# Substitutions in a minibinder against gluconokinase

The target is gluconokinase from Gammaproteobacteria.

Target sequence: MESNTTSENPRIVVMGVSGSGKTHIGQCLARKLSLQFFDADDFHSDDNVHKMSQGIPLTDSDRVQWLADLADLIHRTPGLVLACSALKPEYRNTLRNGNDNLVFIYLKGDFDTIMQRLSQREEHYFRGRQMLVSQFETLVEPTTDEAVEIDIQQSVEDVVNDCLKALKKCHGSRTTVGDEFENPTQAGQPTKSH

Starting binder sequence: MSREEYIRRVKERVRELMKKYNPEEDLEEVLVVRQKKKNGSIVAVFVAFENGEFWLVARMELDPDTTIDEVLEALEEYVKAFRKKLEAAR

Co-folded model of the target and the binder:
Amino acid sequence: MESNTTSENPRIVVMGVSGSGKTHIGQCLARKLSLQFFDADDFHSDDNVHKMSQGIPLTDSDRVQWLADLADLIHRTPGLVLACSALKPEYRNTLRNGNDNLVFIYLKGDFDTIMQRLSQREEHYFRGRQMLVSQFETLVEPTTDEAVEIDIQQSVEDVVNDCLKALKKCHGSRTTVGDEFENPTQAGQPTKSH
Amino acid sequence: MSREEYIRRVKERVRELMKKYNPEEDLEEVLVVRQKKKNGSIVAVFVAFENGEFWLVARMELDPDTTIDEVLEALEEYVKAFRKKLEAAR
């Protein structure tokens, strides 16, 4: 039923490193699509929250139940936007488990641009920025088959519009040719035969 | 070569070179960022010391045909230069 039906309520994960804009872009996207928005960071166990508050990085084992809970949320919710870093393929695979039509939007931040924001001193950084660098090391960028890649070096409005355009293509390629999302923001639709 | 193995080999080489050229520094962690570009890639190497310092050691813009062995070889000059940066900052 799910794999070939035209689902009117897409399930979307907005992924990327800290500072890529996942939450803000995700909130804007959810509003434009009239979907619920969730932030994956709100779903951590009390133990995970405690570790993160102490500056301790989470391990893969720390994430097992968290990712399972998120996959269940996605499955039970008839359409959503979830902001989740989802840096490794195995994390993304866990989120897809039971959710075959899940769409990933990867907010790609250029490493050099983000590094320009870290410090006034060129080669010496404060320990607190080490976590962002660790996220870039951990990130295994999805392939274009796994996710739609969106460059964040543009305005929030343009990023959201690019997300909306990409979702129309994903909807069409996932189902037979035909209907696409009709968005509330339609600046100059290029083709309309009627 | 997988991204994981690439990063592992770069980290191993950096740890080797840090022991050789900066044996007095208590190295806590090496972080390696590799980001693909349209025409090649960026590789950036950072070190964290047990005293809380976190430093950029090397940033390389690589041509598409640059091999990992060429990267591993080039790292020696970056670690030597990094030693001088540490001395100057103190």
């Amino acid at each position: 039923m799910e794999s070939n039906t035209t689902s009117e309520n897409p399930r979307i994960v907005v992924m990327g490193v800290s500072g890529s804009g996942k939450t803000h872009i995700g909130q804007c996207l959810a509003r434009k699509l009239s979907l619920q928005f969730f932030d994956a960071d709100d779903f951590h166990s009390d133990d995970n929250v405690h570790k993160m508050s102490q500056g301790i990085p989470l391990t893969d084992s720390d994430r097992v139940q968290w990712l399972a809970d998120l996959a269940d949320l996605i499955h039970r919710t008839p359409g959503l936007v979830l902001a989740c870093s989802a840096l490794k393929p195995e994390y993304r695979n866990t989120l897809r488990n039971g959710n075959d039509n899940l769409v990933f939007i990867y907010l790609k931040g250029d490493f050099d641009t983000i590094m320009q924001r870290l410090s006034q001193r060129e080669e010496h950084y404060f320990r607190g920025r080490q976590m962002l660098v660790s996220q870039f090391e951990t990130l295994v960028e999805p392939t274009t088959d796994e996710a739609v890649e969106i460059d964040i070096q543009q305005s929030v409005e343009d990023v959201v519009n690019d997300c909306l355009k990409a979702l129309k293509k994903c909807h069409g390629s996932r189902t037979t040719v035909g209907d696409e999302f009709e968005n509330p923001t339609q600046a100059g639709q290029p083709t309309k035969s009627h | 070569m997988s991204r994981e193995e690439y990063i592992r080999r770069v980290k191993e080489r950096v740890r080797e070179l840090m022991k050789k050229y900066n044996p007095e520094e208590d190295l806590e962690e090496v972080l390696v960022v590799r980001q693909k570009k349209k025409n090649g890639s960026i590789v950036a190497v950072f070190v964290a010391f047990e005293n809380g310092e976190f430093w950029l050691v090397a940033r390389m813009e690589l041509d598409p045909d640059t091999t990992i062995d060429e990267v591993l070889e080039a790292l020696e000059e970056y670690v030597k230069a990094f030693r001088k940066k540490l001395e100057a900052a103190r």

All structures, and the effect of every substitution, are inferred from computational predictions rather than measured.

## The binder's strands

Problem: Evaluate the effect of Gln35Glu, in the binder's first strand, on predicted affinity, taking the starting design as the baseline.

Solution: Predicted affinity drops sharply. Gln35 hydrogen-bonds to the backbone of target Gly109 and Phe111 and lies against Asp110, whereas the variant cannot be placed reliably. Glutamate lacks the amide's hydrogen-bond donor and brings negative charge beside an aspartate, and both probably hurt.

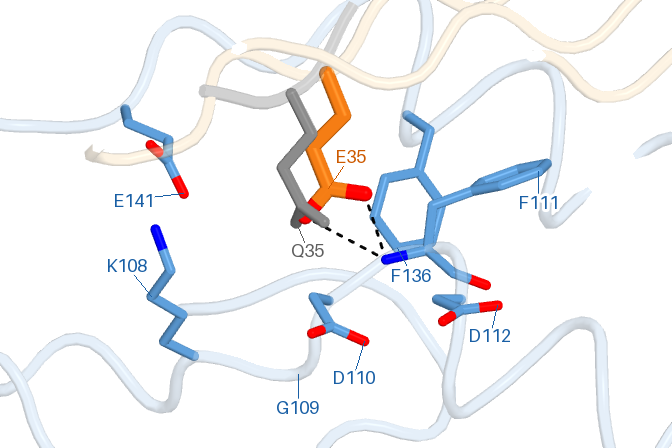
Gln35Glu near target Gly109, Asp110 and Phe111, with the old side chain gray, the new one orange and target residues blue. The close-ups each come from a single predicted structure, whose polar contacts are dashed; the discussion ignores those that don't recur across predictions.

Problem: Imagine a binder that differs from the baseline only by Arg34Val, in the first strand. How would its affinity compare?

Solution: Predicted affinity is higher, and Arg34Val joins the baseline. Neither side chain keeps a consistent contact with the target, so contacts do not explain the gain. Valine's preference for strands may help.

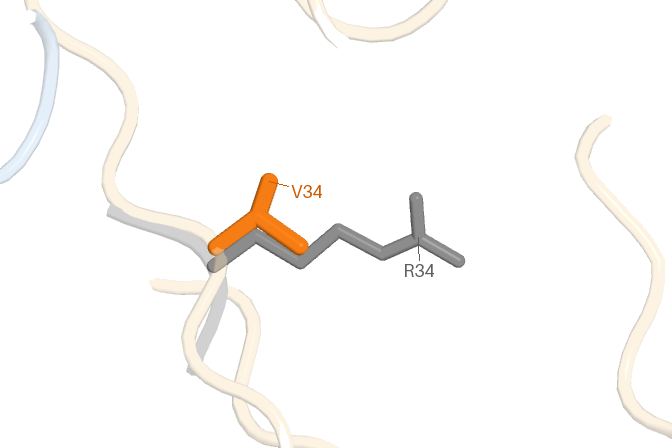
Arg34Val, with no target residue near enough to be drawn.

Problem: If you try Phe54Gly in the binder's third strand, what outcome do you anticipate?

Solution: A steep decline in binding is predicted. Phe54 rests against target Arg129, Gln130 and Val133, and with glycine no dependable binding mode emerges. Removing the ring probably uncovers this helical surface and may also loosen the strand.

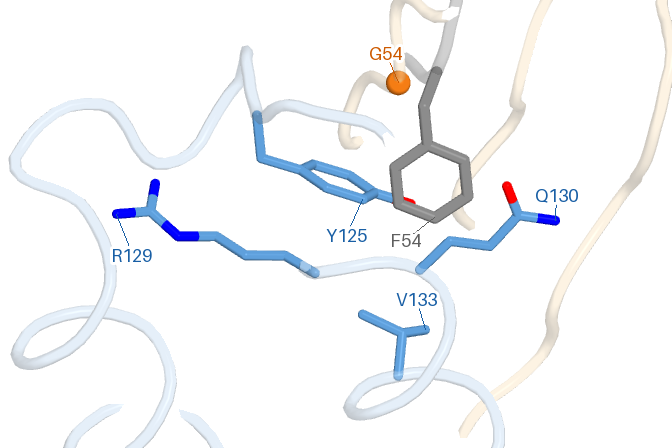
Phe54Gly beside target Arg129, Gln130 and Val133.

Problem: Evaluate the effect on affinity of Val33Leu, in the binder's first strand.

Solution: Computed affinity falls greatly. Val33 nestles among target Phe111, Val133 and Phe136, but the leucine variant has no clear placement. Leucine is also hydrophobic, which suggests that this site needs valine's compact, branched shape.

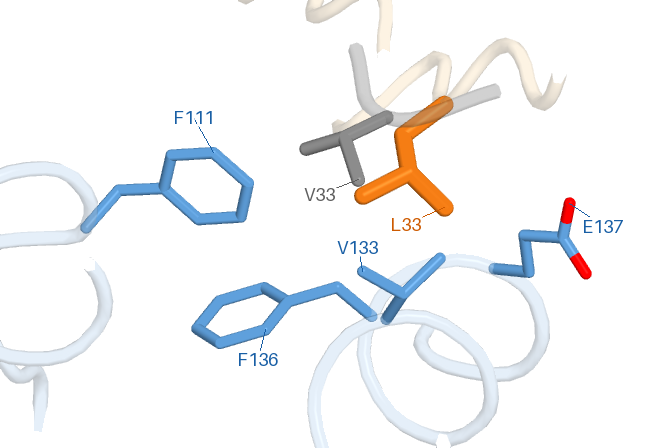
Val33Leu among target Phe111, Val133 and Phe136.

Problem: Suppose the binder differs from the baseline only by Leu31Gln, in the first strand. How would its affinity compare?

Solution: Predicted affinity is much lower. Leu31 touches target Val133 and Ser134. Glutamine keeps both contacts and reaches Glu137, but binder Glu29 loses its hydrogen bond to target Gln130. A polar amide is probably a poor cover for the hydrophobic Val133.

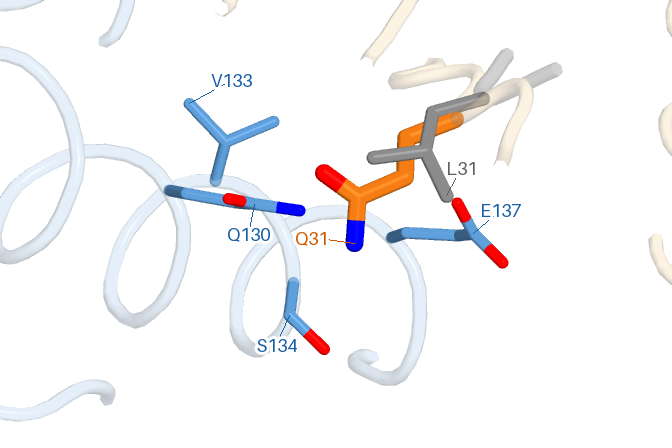
Leu31Gln near target Gln130, Val133, Ser134 and Glu137.

Problem: What do you anticipate from Phe46Trp/Gly52Met, in the binder's second and third strands?

Solution: Modelled binding declines severely. Phe46 sits against target Phe111 and Val133, while Gly52 only grazes target Phe126. The variant's position is uncertain. Added bulk may crowd the interface, though neither substitution can be blamed individually.

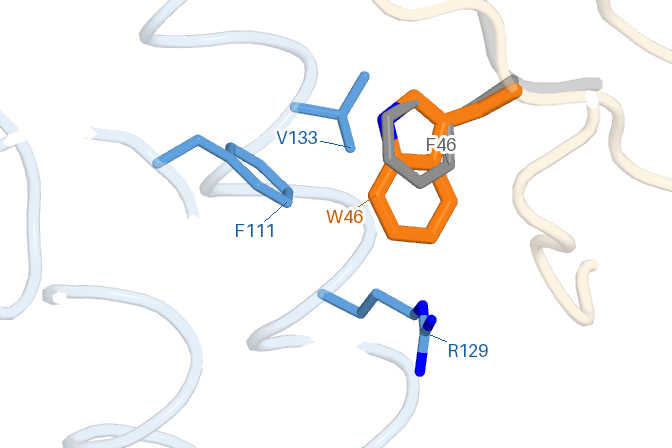
Phe46Trp beside target Phe111, Arg129 and Val133.

Problem: Assess how Val33Lys, in the binder's first strand, affects affinity.

Solution: Predicted affinity decreases greatly. Valine's fit against target Phe111, Val133 and Phe136 gives way to an unreliable complex. Burying a charge here is probably costly, and lysine, like leucine, may be too long.

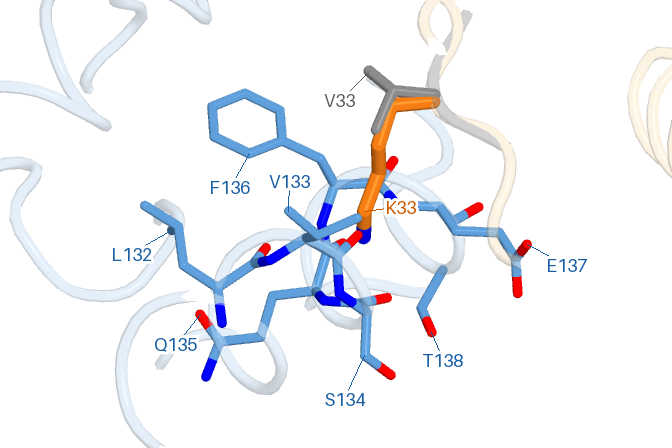
Val33Lys near target Val133, Phe136 and Glu137.

Problem: Picture the baseline with only Val32Lys added, in the first strand. How would its affinity compare?

Solution: Expected affinity is far lower. Binder Val32 makes a backbone hydrogen bond to target Glu137, and the variant finds no convincing arrangement. Lysine could offer the same backbone bond, so that contact leaves the loss unexplained.

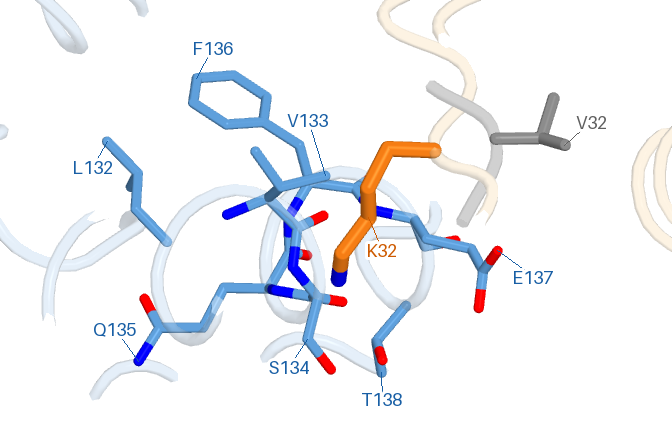
Val32Lys near target Val133, Ser134 and Glu137.

## The first helix and first strand

Problem: If you try Arg3Tyr/Leu56Gln, in the binder's first helix and third strand, what outcome do you anticipate?

Solution: Binding is predicted to improve, and both substitutions enter the baseline. Arg3 hydrogen-bonds to the backbone of target Phe136, Glu137 and Leu139. Tyrosine keeps the Glu137 bond and lays its ring against Glu137 and Val140. Binder position 56 has no lasting target contact in either form.

Elsewhere, binder Gln35 and Lys36 gain contacts with target Lys108, and binder Ile42 meets target Phe111. The ring's packing is a plausible cause, but neither substitution is tested alone.

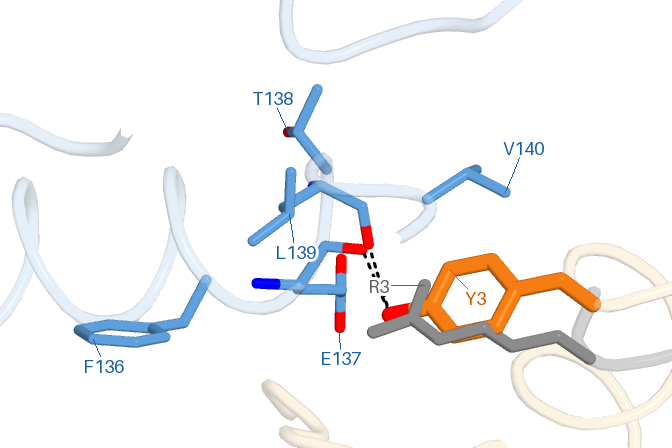
Arg3Tyr beside target Glu137, Leu139 and Val140.

Problem: Evaluate the effect on affinity of Ile7Glu, in the binder's first helix.

Solution: Predicted affinity falls steeply. Ile7 leans on target Glu137, whereas the variant has no well-defined position. Replacing that nonpolar contact with a second carboxylate probably causes repulsion.

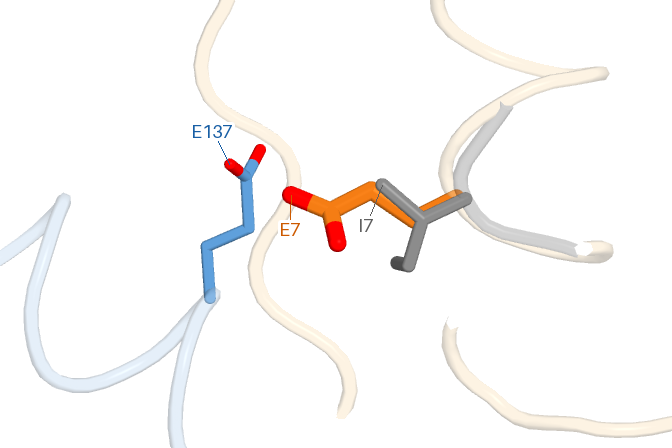
Ile7Glu next to target Glu137.

Problem: Imagine a binder that differs from the baseline only by Lys36Arg, in the first strand. How would its affinity compare?

Solution: Predicted affinity is higher, and Lys36Arg is carried forward. Lys36 makes a backbone hydrogen bond to target Lys108. Arginine keeps it and adds salt bridges to target Glu141 and Glu149, a backbone bond to Glu141 and a hydrogen bond to the backbone of Pro142. Its broad guanidinium group can engage several acceptors at once, which apparently outweighs the like charge of nearby Lys108.

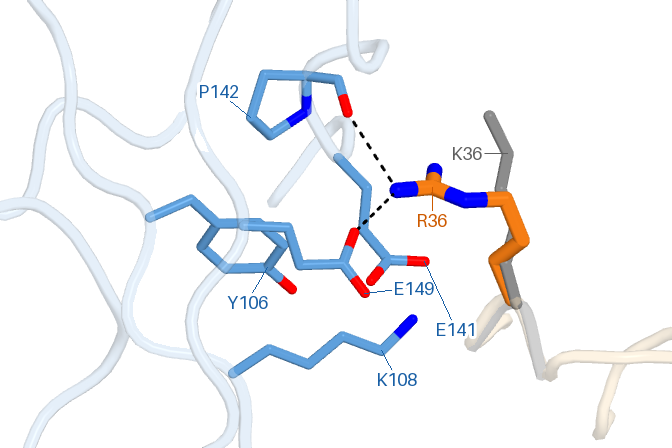
Lys36Arg among target Lys108, Glu141, Pro142 and Glu149.

Problem: What outcome do you anticipate from Tyr3Leu, in the binder's first helix?

Solution: A large decline in binding is predicted. In the baseline, Tyr3 hydrogen-bonds to the backbone of target Glu137 and Leu139 and covers Val140. With leucine the binder shifts, so that Leu3 meets target Phe181 and binder Ala44 meets target Phe111. Leucine's side chain cannot hydrogen-bond, so an anchor that both arginine and tyrosine supply is probably lost.

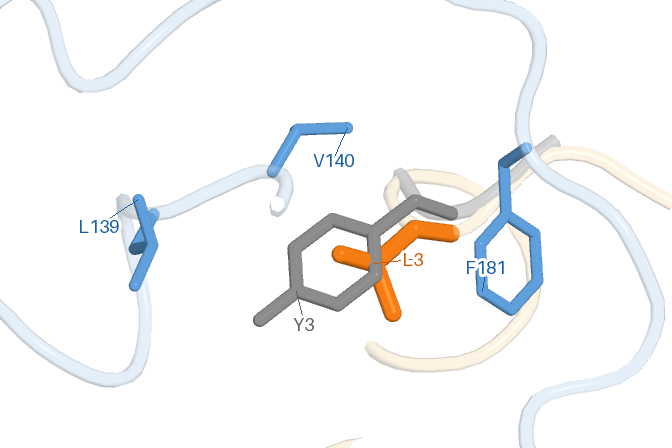
Tyr3Leu with target Leu139, Val140 and Phe181.

## Across the binder's sheet and helix

Problem: Evaluate the effect on affinity of Arg36Leu/Phe54Leu, in the binder's first and third strands.

Solution: Computed affinity drops sharply. Leu36 keeps the backbone bonds to target Lys108 and Glu141 but loses the salt bridges. Phe54 spans target Phe126, Arg129, Gln130 and Val133, of which Leu54 reaches only Arg129. The binder shifts, and its Glu29 and Ile42 lose their contacts with target Gln130 and Phe111. Either substitution, or both, could be responsible.

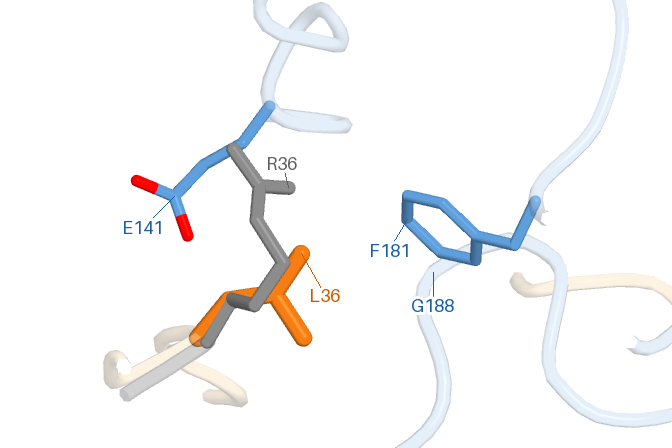
Arg36Leu with target Glu141, Phe181 and Gly188.

Problem: Suppose the baseline acquires Tyr3Ile/Gly52Ile, in the first helix and third strand. How would its affinity compare?

Solution: Predicted affinity is much lower, and no trustworthy complex forms. Ile3 cannot reproduce tyrosine's hydrogen bonds to target Glu137 and Leu139, while Ile52 adds bulk where glycine just brushes target Phe126. Both may contribute, but their effects cannot be separated.

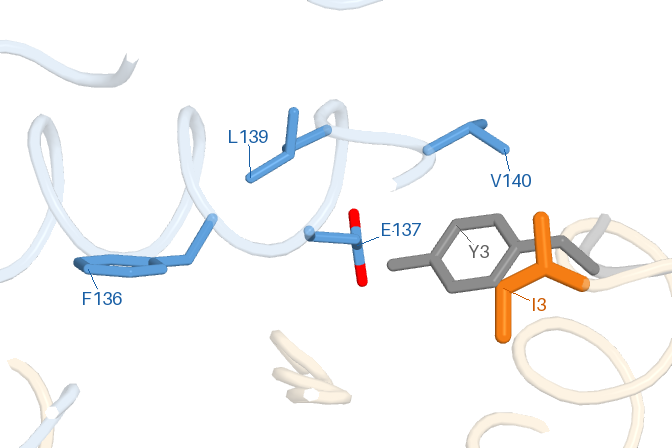
Tyr3Ile near target Glu137, Leu139 and Val140.

Problem: If you try Tyr3Lys/Gln35Glu, in the binder's first helix and first strand, what do you anticipate?

Solution: Modelled binding declines greatly, leaving the binder's placement unresolved. Lysine lacks the ring that covers target Val140, and glutamate lacks the amide that bonds to target Gly109 and Phe111. Gln35Glu is very damaging alone in the starting design, so this variant says little about Lys3.

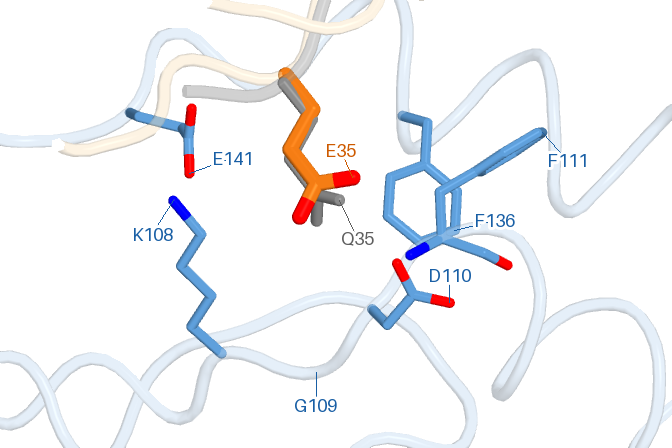
Gln35Glu beside target Lys108, Gly109, Asp110 and Phe111.

Problem: Assess how Ala44Val/Phe46Ile, both in the binder's second strand, affects affinity.

Solution: Predicted affinity decreases steeply. Ala44 lightly touches target Phe111, and Phe46 spans target Phe111 and Val133, but neither replacement holds a contact. The binder moves, and its Tyr3, Glu29 and Gln35 also lose interactions. Isoleucine may lack the ring's reach, although valine's share in the loss is unknown.

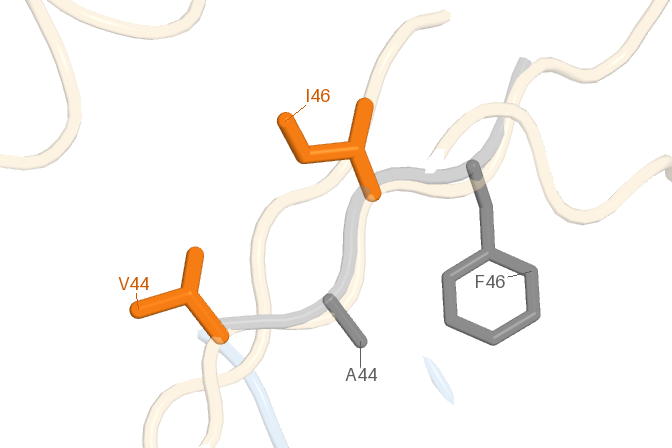
Ala44Val/Phe46Ile, with no target residue near enough to be drawn.

Problem: Imagine the present baseline with only Gln35Glu added, in the first strand. How would its affinity compare?

Solution: Predicted affinity is far lower. Binder Gln35 now lies against target Lys108 and Phe111 while bonding to the backbone of Gly109 and Phe111, and glutamate again leaves the complex ill-defined. The contacts gained elsewhere apparently cannot offset a lost donor and a negative charge near target Asp110.

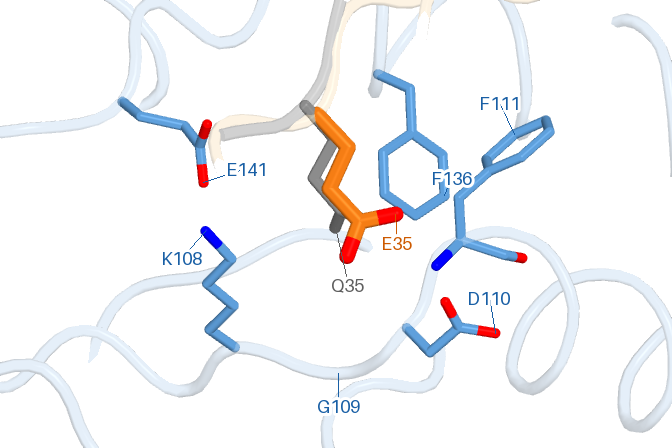
Gln35Glu near target Lys108, Gly109, Asp110 and Phe111.

## The whole interface

The best design overall carries Arg3Tyr/Arg34Val/Lys36Arg/Leu56Gln. It is predicted to bind far better than the starting design, and its interface is modelled with confidence.

Final binder sequence: MSYEEYIRRVKERVRELMKKYNPEEDLEEVLVVVQRKKNGSIVAVFVAFENGEFWQVARMELDPDTTIDEVLEALEEYVKAFRKKLEAAR

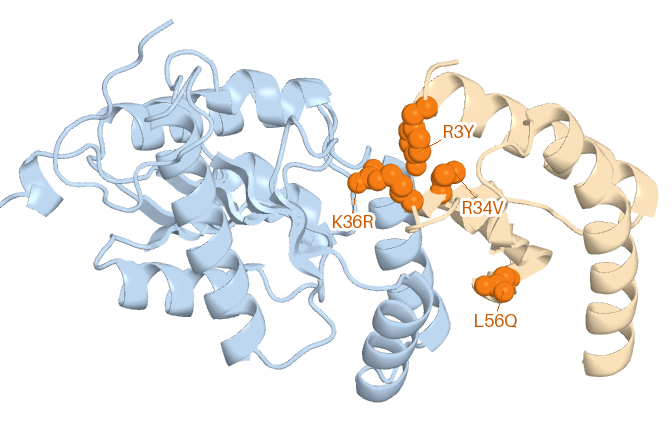
The whole final complex, with the target pale blue, the binder pale orange and side chains that differ from the start as orange spheres.

The predictions favor a closely fitted hydrophobic surface over target Phe111, Val133 and Phe136. On the binder, that means leucine at 31, a compact valine at 33 and phenylalanine at 46 and 54, although position 46 is tested only in paired substitutions.

Around this patch, they favor side chains that donate hydrogen bonds to the target's backbone: tyrosine at binder position 3, glutamine at 35 and arginine at 36, which also pairs with target Glu141 and Glu149. Isoleucine at 7 and valine at 32 and 34 are preferred over the alternatives tried. Binder Lys11, Lys37 and Arg59 form modelled salt bridges with target Glu137, Asp110 and Asp112 respectively, though no variant tests them.

The predictions disfavor acidic residues at binder positions 7 and 35, which face target carboxylates. They also argue against glutamine at 31, lysine at 32, longer side chains at 33 and trading the rings at 3 and 54 for smaller nonpolar residues.